# Mutating an antibody Fv against the toxin HicA

The target was the toxin HicA from Lactobacillaceae: MALKPHRLVKLLKQNGFVKKSQNGSHLKMYNPKTNVTVPVPIHNDKELEHGIESKILKQAGIRHT

The starting Fv, numbered sequentially along each chain, was: VH: QVQLVQSGAEVKKPGASVKVSCKASGYTFTSYFINWMRQAPGQGLEWMGWIYPGNGRTTYADKFQGRVTFTLDTSISTAYMELSRLRSDDTAVYYCARKGADPEDGGFGLDIWGQGTLVTVSS VL: DVVMTQSPLSLPVTLGQPASISCRSSQSLLILDGLNLLHWYLQKPGQSPQLLIYLASNRASGVPDRFSGSGSGTDFTLKISRVEAEDVGVYYCMQSYSDPSTFGQGTKLEIK

The two are predicted to dock like this:
């Protein structure tokens, strides 16, 4: 179930987020409608750890199926 | 039709508090951020913070942290700004403004402004 | 805090002539998706501010096409191709890249 970073970024974009900035290995994704920023680890395009992906989706207000 | 209507002018003494209302109409109140700004006489615009009516989250500029509180009454589509421990340099026109949410229609900018509320603080 | 610097602060213009206002930010306002989080407002005498240009170059609804915005990153320009009497007021740039949002000092446009 864990997504690769680029797939998570795509899901966030589908939910109204834009790529704002990058701080080292983390991409800051921003939703102008909700003013929410979430950090996405973009290290090597490897699958995210299960807990990290879930935390990001919760912060983003995205219901995970 | 989309508008923000603010409460009337206030005259206060130093040390008092003031509460300014901002009533929204013509749009879905809970879908757009409300920002608060002020403008001292003859001066520029100063951002005070925002509130999101969708969930009640707030952010306050550091200068006002501890003295300003943003609240809501969603049943009447109204936002409030309360500023406490007033000083004479708090004399200003206070504005509420809606943040646009659509990049193709005013997005990320303050697309609708209230008419302003003059607050005068004098001893 | 992001510092926004406008120039000139006072801009007397002859009716029908062009006008140009500069806004510089202390850091880039360009996000990775290519948007500049920079907006322009006009405050006419005795009125509240009104959105003029959003995202550096987009005219807000009802804004005449004689107004245009340009620039990217740290340097932005508002241009009026032919100044009309109704354009008198104070122009502000504002960044929404980071909290606190910050405004330039304002540029007072007057007819001379």
């Amino acid at each position: 179930m864990a997504l690769k970073p680029h797939r998570l970024v795509k899901l966030l974009k589908q939910n109204g987020f834009v790529k704002k900035s990058q701080n080292g290995s983390h991409l800051k994704m921003y939703n102008p409608k909700t003013n929410v920023t979430v950090p996405v680890p973009i290290h090597n395009d490897k699958e995210l750890e299960h807990g990290i992906e879930s935390k990001i989706l919760k912060q983003a207000g995205i219901r995970h199926t | 039709q989309v508008q923000l209507v603010q409460s009337g002018a206030e005259v206060k003494k130093p040390g008092a508090s003031v509460k300014v209302s901002c009533k929204a109409s013509g749009y879905t109140f809970t879908s757009y951020f409300i920002n608060w700004m002020r403008q001292a006489p003859g001066q520029g615009l100063e951002w005070m913070g925002w509130i999101y009516p969708g969930n009640g989250r707030t952010t306050y500029a550091d200068k006002f942290q501890g003295r300003v509180t943003f609240t809501l009454d969603t049943s009447i589509s109204t936002a409030y700004m309360e500023l406490s421990r007033l000083r004479s340099d708090d004399t200003a026109v206070y504005y509420c403004a809606r943040k646009g949410a659509d990049p193709e229609d005013g997005g990320f900018g303050l697309d609708i402004w209230g008419q302003g509320t003059l607050v005068t603080v004098s001893s | 805090d992001v510092v926004m610097t406008q120039s000139p602060l006072s801009l007397p213009v002859t009716l029908g002539q062009p006008a140009s206002i500069s806004c510089r930010s202390s850091q880039s306002l360009l996000i990775l998706d290519g948007l500049n989080l920079l907006h322009w407002y006009l405050q006419k005498p005795g009125q509240s501010p009104q959105l003029l240009i959003y995202l550096a170059s987009n005219r807000a609804s009802g804004v005449p096409d004689r107004f245009s915005g340009s620039g990217s990153g740290t340097d932005f320009t508002l241009k009026i191709s032919r100044v009309e009497a109704e354009d008198v007021g104070v122009y502000y740039c504002m960044q929404s890249y980071s909290d606190p949002s910050t405004f330039g000092q304002g540029t007072k446009l007057e007819i001379k």

All structures and binding effects described here were computed, not measured.

## The VL loops at target K19 to Q22

VL Y97L, in CDR-L3, was predicted to be harmful. The tyrosine had rested against target K20, and its backbone had hydrogen-bonded to that lysine. With leucine, the complex could not be modelled reliably, so the contacts left the cause open.

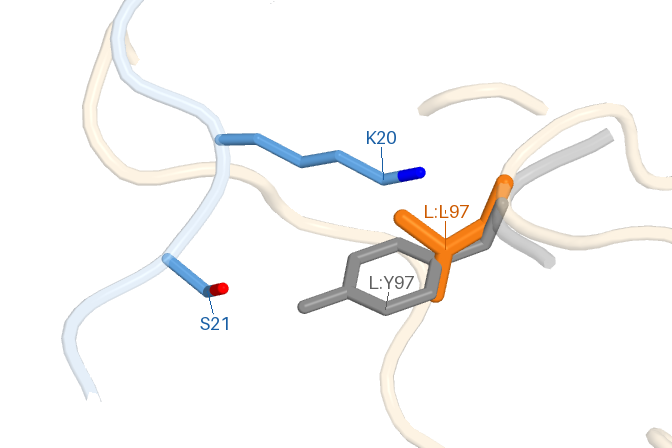
VL Y97L beside target K20 and S21, with the old side chain in gray, the new one in orange and target residues in blue. The close-ups each come from a single predicted structure, whose polar contacts are dashed; the discussion ignores those that don't recur across predictions.

With VL Y97R, computed binding also went down relative to the starting design. There was again no dependable pose, though placing a positive arginine where tyrosine had met the positive target K20 may have been unfavorable.

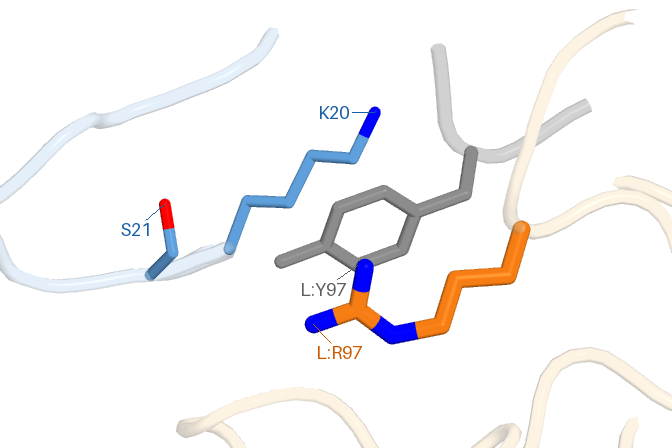
VL Y97R beside target K20 and S21.

VL L32D, in CDR-L1, was predicted to destabilize the complex severely. Leucine had formed backbone-to-backbone hydrogen bonds with target K19 and K20 while lying along the strand from K19 to Q22. The variant had no trustworthy pose. Despite the nearby lysines, a carboxylate was probably costly to strip of water in such a closely packed spot.

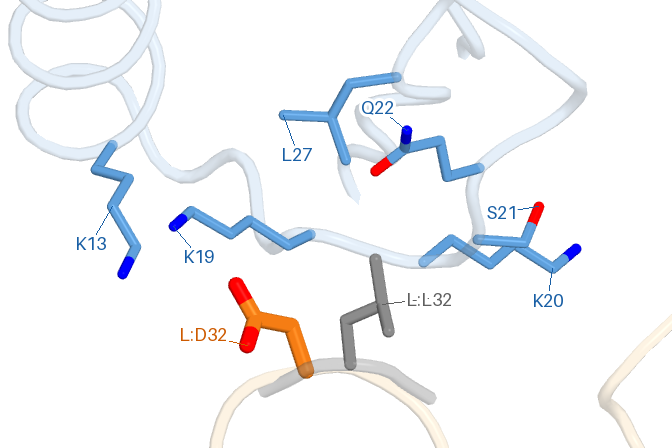
VL L32D laid onto the earlier design's pose, with target K13, K19 to Q22 and L27.

VL L32I left predicted binding about the same. Isoleucine kept leucine's backbone bonds and strand packing, suggesting that another aliphatic shape could do the job. Elsewhere, VH R57 gained a hydrogen bond to the target T34 backbone and VH K99 lost one to target N35. The starting design remained the current lead.

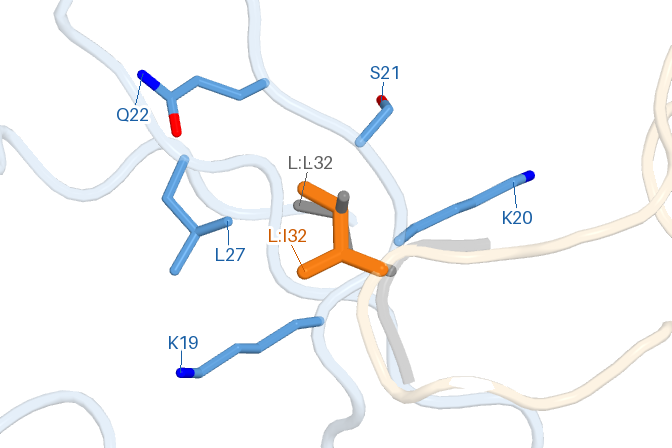
VL L32I with target K19 to Q22 and L27.

## Around the target loop at P32 to T34

VH W50S, in CDR-H2, was predicted to be harmless but brought no gain. Tryptophan had leaned on target N35, whereas serine made no lasting contact. That large ring apparently contributed little.

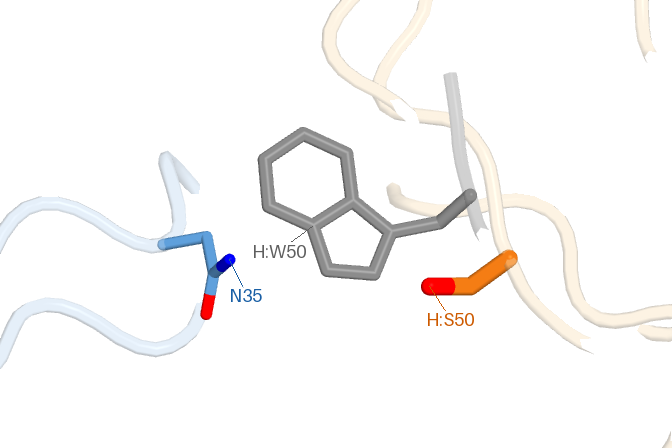
VH W50S near target N35.

VH S31G, in CDR-H1, was level with the current lead by the score. Serine and glycine both only grazed target K33, so there was little interaction to lose.

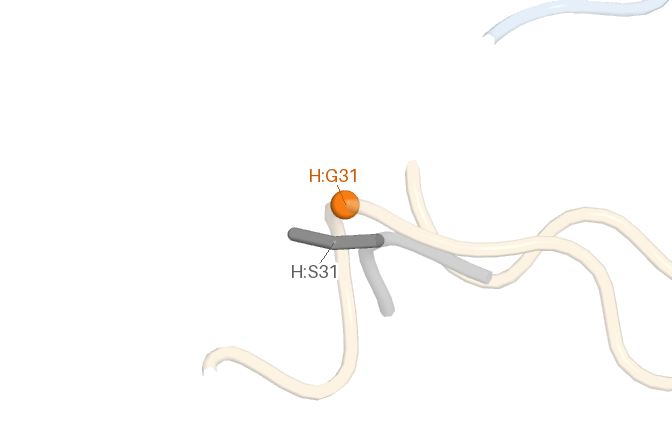
VH S31G, with no target residue close enough to draw.

Predicted binding was stronger with VL L37F, in CDR-L1. Leucine had made no consistent contact, but phenylalanine reached target Y30 and P32, whose rings are good packing partners for an aromatic side chain. VH also gained contacts: R57 hydrogen-bonded to the target T34 backbone, VH K99 bonded to the target P32 backbone, and VH F108 met target K33. Filling this gap may have seated the whole loop better. The variant became the current lead.

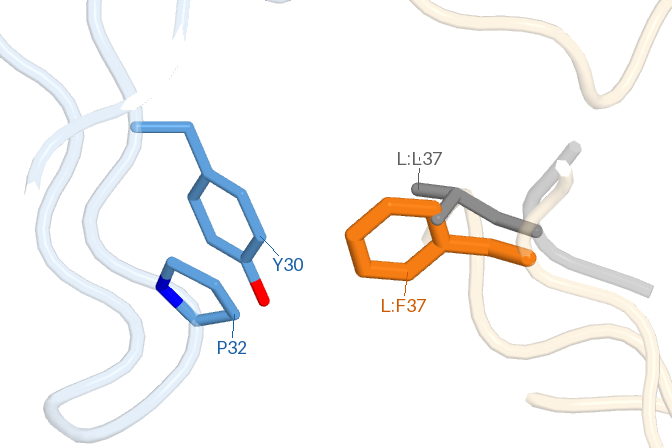
VL L37F with target Y30 and P32.

On that background, VH R57Y in CDR-H2 was far inferior by the score. Arginine had donated a hydrogen bond to the target T34 backbone, while tyrosine found no stable partner. A long, flexible side chain ending in a guanidinium suits a backbone carbonyl, and the stiffer ring probably could not reproduce that geometry.

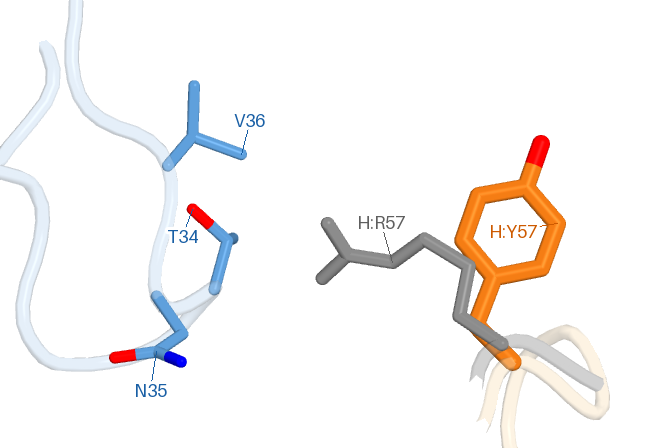
VH R57Y with target T34, N35 and V36.

Computed binding hardly moved with VH D102E, in CDR-H3. Aspartate had not engaged the target consistently, and the longer glutamate formed a salt bridge with target K33. Surface salt bridges often barely repay the cost of displacing water and ordering flexible side chains, which may have applied here. The mutation was not kept.

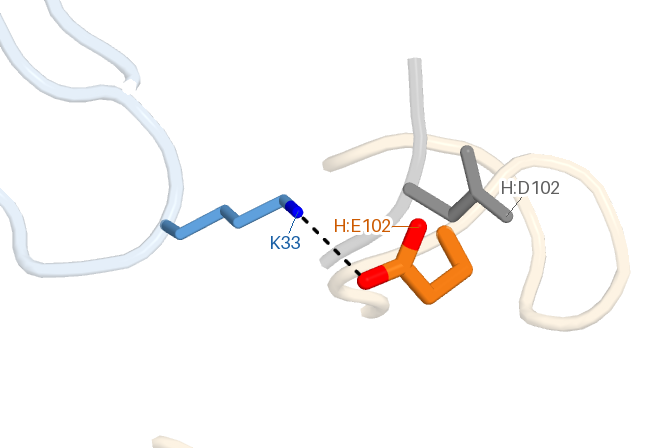
VH D102E near target K33.

VH K99V, also in CDR-H3, made predicted binding much weaker. Lysine had hydrogen-bonded to the target P32 backbone, and the valine variant could not be placed with confidence. A short, nonpolar side chain cannot donate that bond, which was a plausible cause.

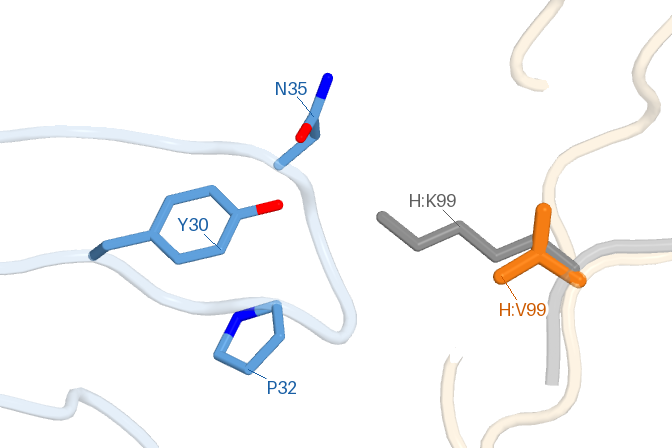
VH K99V laid onto the earlier design's pose, with target Y30, P32 and N35.

VH A101Y, in the same loop, was predicted to destabilize the complex. Alanine had only brushed target K33, and tyrosine packed against it. However, VH K99 lost its bond to the target P32 backbone, VH F108 came off target K33, and VL F37 came off target P32. The extra bulk seemed to buy a local contact by displacing its neighbors.

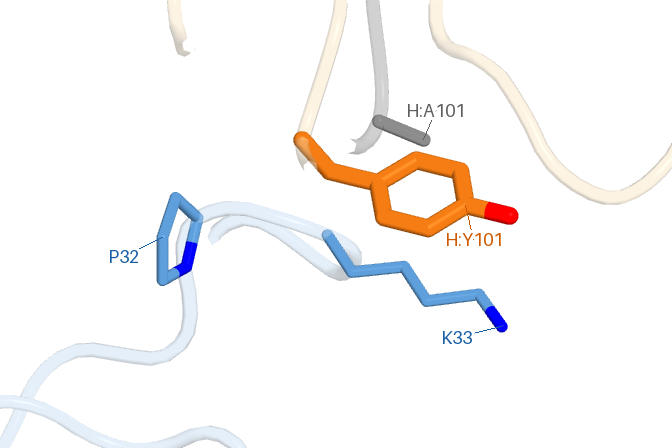
VH A101Y with target P32 and K33.

Computed binding went up with VH F33Q, in CDR-H1. Phenylalanine had lain against target T34 and N35, whereas glutamine hydrogen-bonded to the target K33 backbone and to N35. An amide can both donate and accept hydrogen bonds, so it probably matched this polar patch better than a nonpolar ring. VH Y52 also gained packing against target T34, while VH F108 lost its contact with target K33. This variant, carrying VL L37F and VH F33Q, became the current lead.

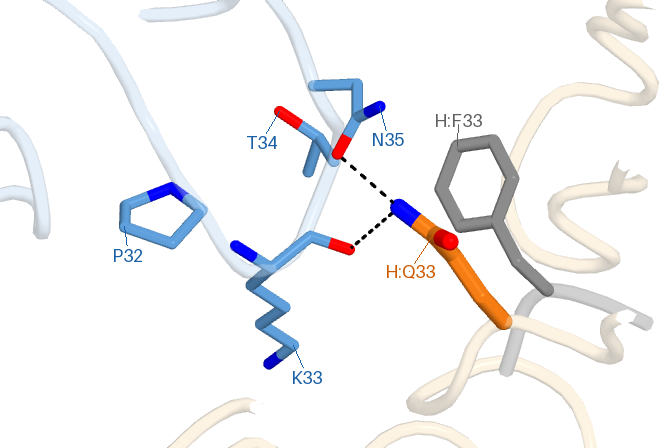
VH F33Q with target P32, K33, T34 and N35.

VH D102E, repeated on the new background, was predicted to be neutral. This time neither aspartate nor glutamate held a contact with the target. With or without the salt bridge, the longer acid offered no computed advantage.

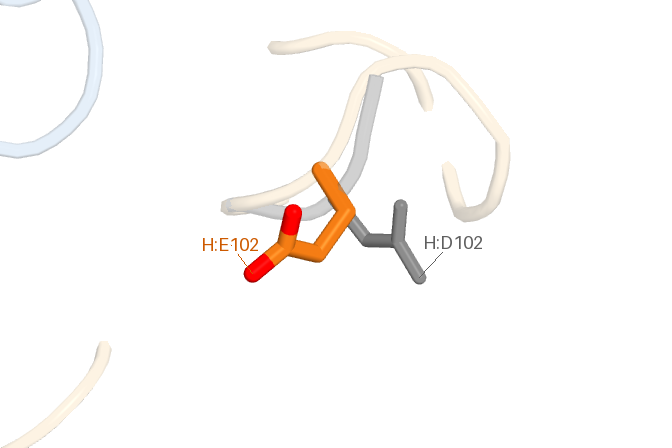
VH D102E, with no target residue near enough to be shown.

VH S31D made no real difference to predicted binding. Like serine, aspartate merely skimmed target K33. An opposite charge near the lysine was apparently not enough to form a useful pair, and serine stayed.

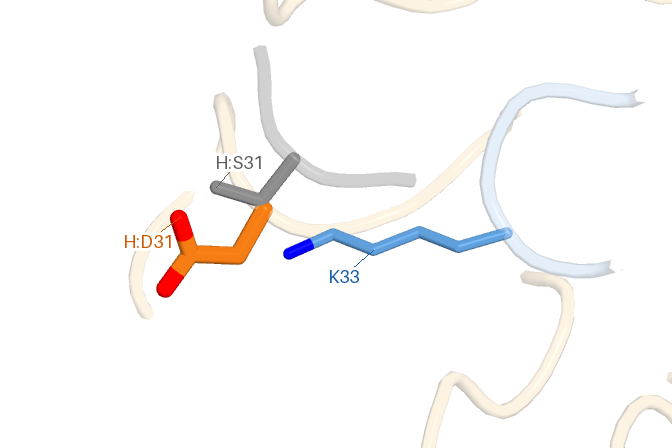
VH S31D near target K33.

## The target strands and the CDRs facing them

VL L32V was predicted to be harmless, though it did not replace the current lead. Valine preserved the backbone bonds to target K19 and K20 and the packing along K19 to S21. Together with the isoleucine and aspartate variants, this suggested that the position needed backbone pairing supported by a nonpolar side chain, with some freedom in size and branching.

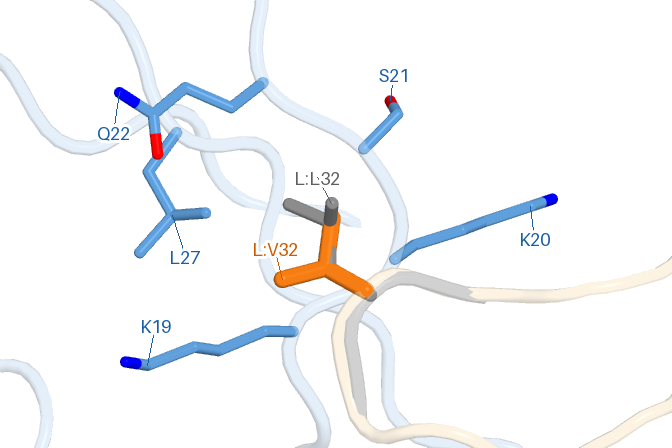
VL L32V with target K19 to Q22 and L27.

Computed binding fell sharply with VH K99T. In the current lead, lysine hydrogen-bonded to both the target P32 backbone and target N35, and threonine held on to neither. VH Q33 also shifted, losing target N35 and gaining a bond to the target P32 backbone. Since polar threonine and nonpolar valine both fared so poorly, lysine's reach and charged tip were probably what mattered.

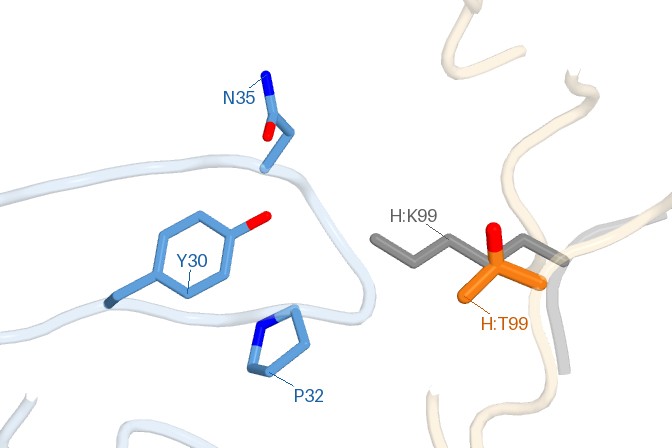
VH K99T with target Y30, P32 and N35.

VL I31L, in CDR-L1, was inferior by the score. Isoleucine had touched both target V18 and K20, but leucine retained only K20. The two side chains are isomers, so branching close to the backbone likely supplied the hydrophobic fit against target V18.

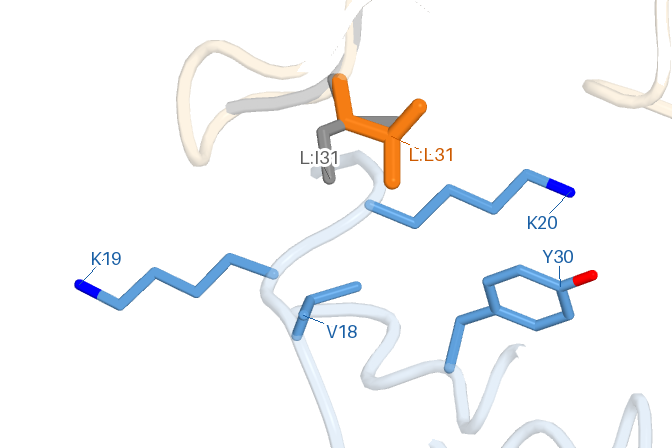
VL I31L with target V18, K19, K20 and Y30.

VL Y97L, now made on the current lead, left predicted binding essentially unchanged. Leucine still lay against target K20, although the backbone hydrogen bond was gone and VL L32 no longer packed against that lysine. The same mutation had been predicted to be harmful in the starting design. Perhaps the added contacts around the target loop had made the complex less dependent on this tyrosine. The mutation was not carried forward.

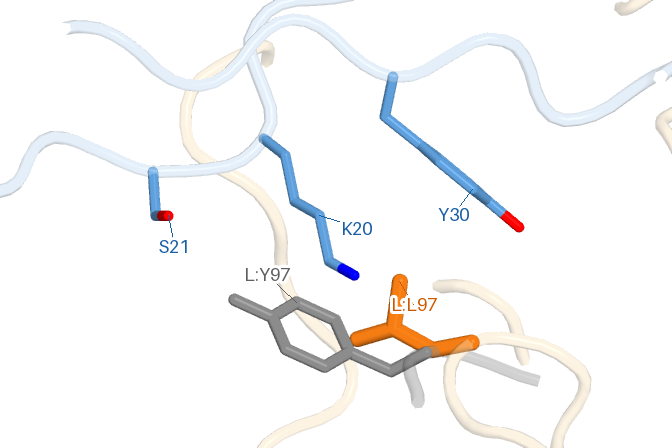
VL Y97L with target K20, S21 and Y30.

## The interface as a whole

The best design combined VL L37F and VH F33Q. It was far superior to the starting design by the score, and its interface was predicted with moderate confidence.

Its sequence was: VH: QVQLVQSGAEVKKPGASVKVSCKASGYTFTSYQINWMRQAPGQGLEWMGWIYPGNGRTTYADKFQGRVTFTLDTSISTAYMELSRLRSDDTAVYYCARKGADPEDGGFGLDIWGQGTLVTVSS VL: DVVMTQSPLSLPVTLGQPASISCRSSQSLLILDGLNFLHWYLQKPGQSPQLLIYLASNRASGVPDRFSGSGSGTDFTLKISRVEAEDVGVYYCMQSYSDPSTFGQGTKLEIK

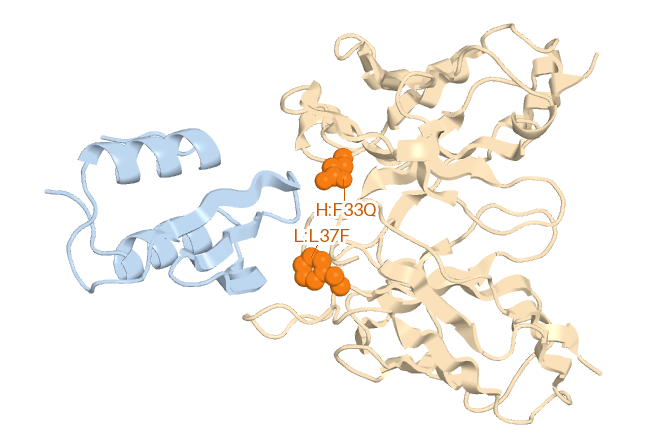
The whole final complex, with the target in pale blue, the binder in pale orange and the side chains of VL L37F and VH F33Q as orange spheres.

The predictions favored a binder that held two neighboring parts of HicA. Along the target strand from V18 to Q22, they favored backbone pairing through CDR-L1, with an aliphatic residue at VL 32 and isoleucine at VL 31 to reach target V18. VL D33 also paired with target K19 and formed a salt bridge with target K13, but no variant tested its importance.

Around target Y30 to N35, they favored an aromatic ring at VL 37 against target Y30 and P32, and side chains able to hydrogen-bond to the loop backbone: glutamine at VH 33, arginine at VH 57 and lysine at VH 99. The substitutions tried at VH 31, VH 50 and VH 102 mattered little, while tyrosine was the safer choice at VL 97.

The changes to avoid, by these predictions, were shortening VH K99, exchanging VH R57 for a ring, putting an acid at VL 32, moving the branch at VL 31 and crowding the target loop with a bulky residue at VH 101.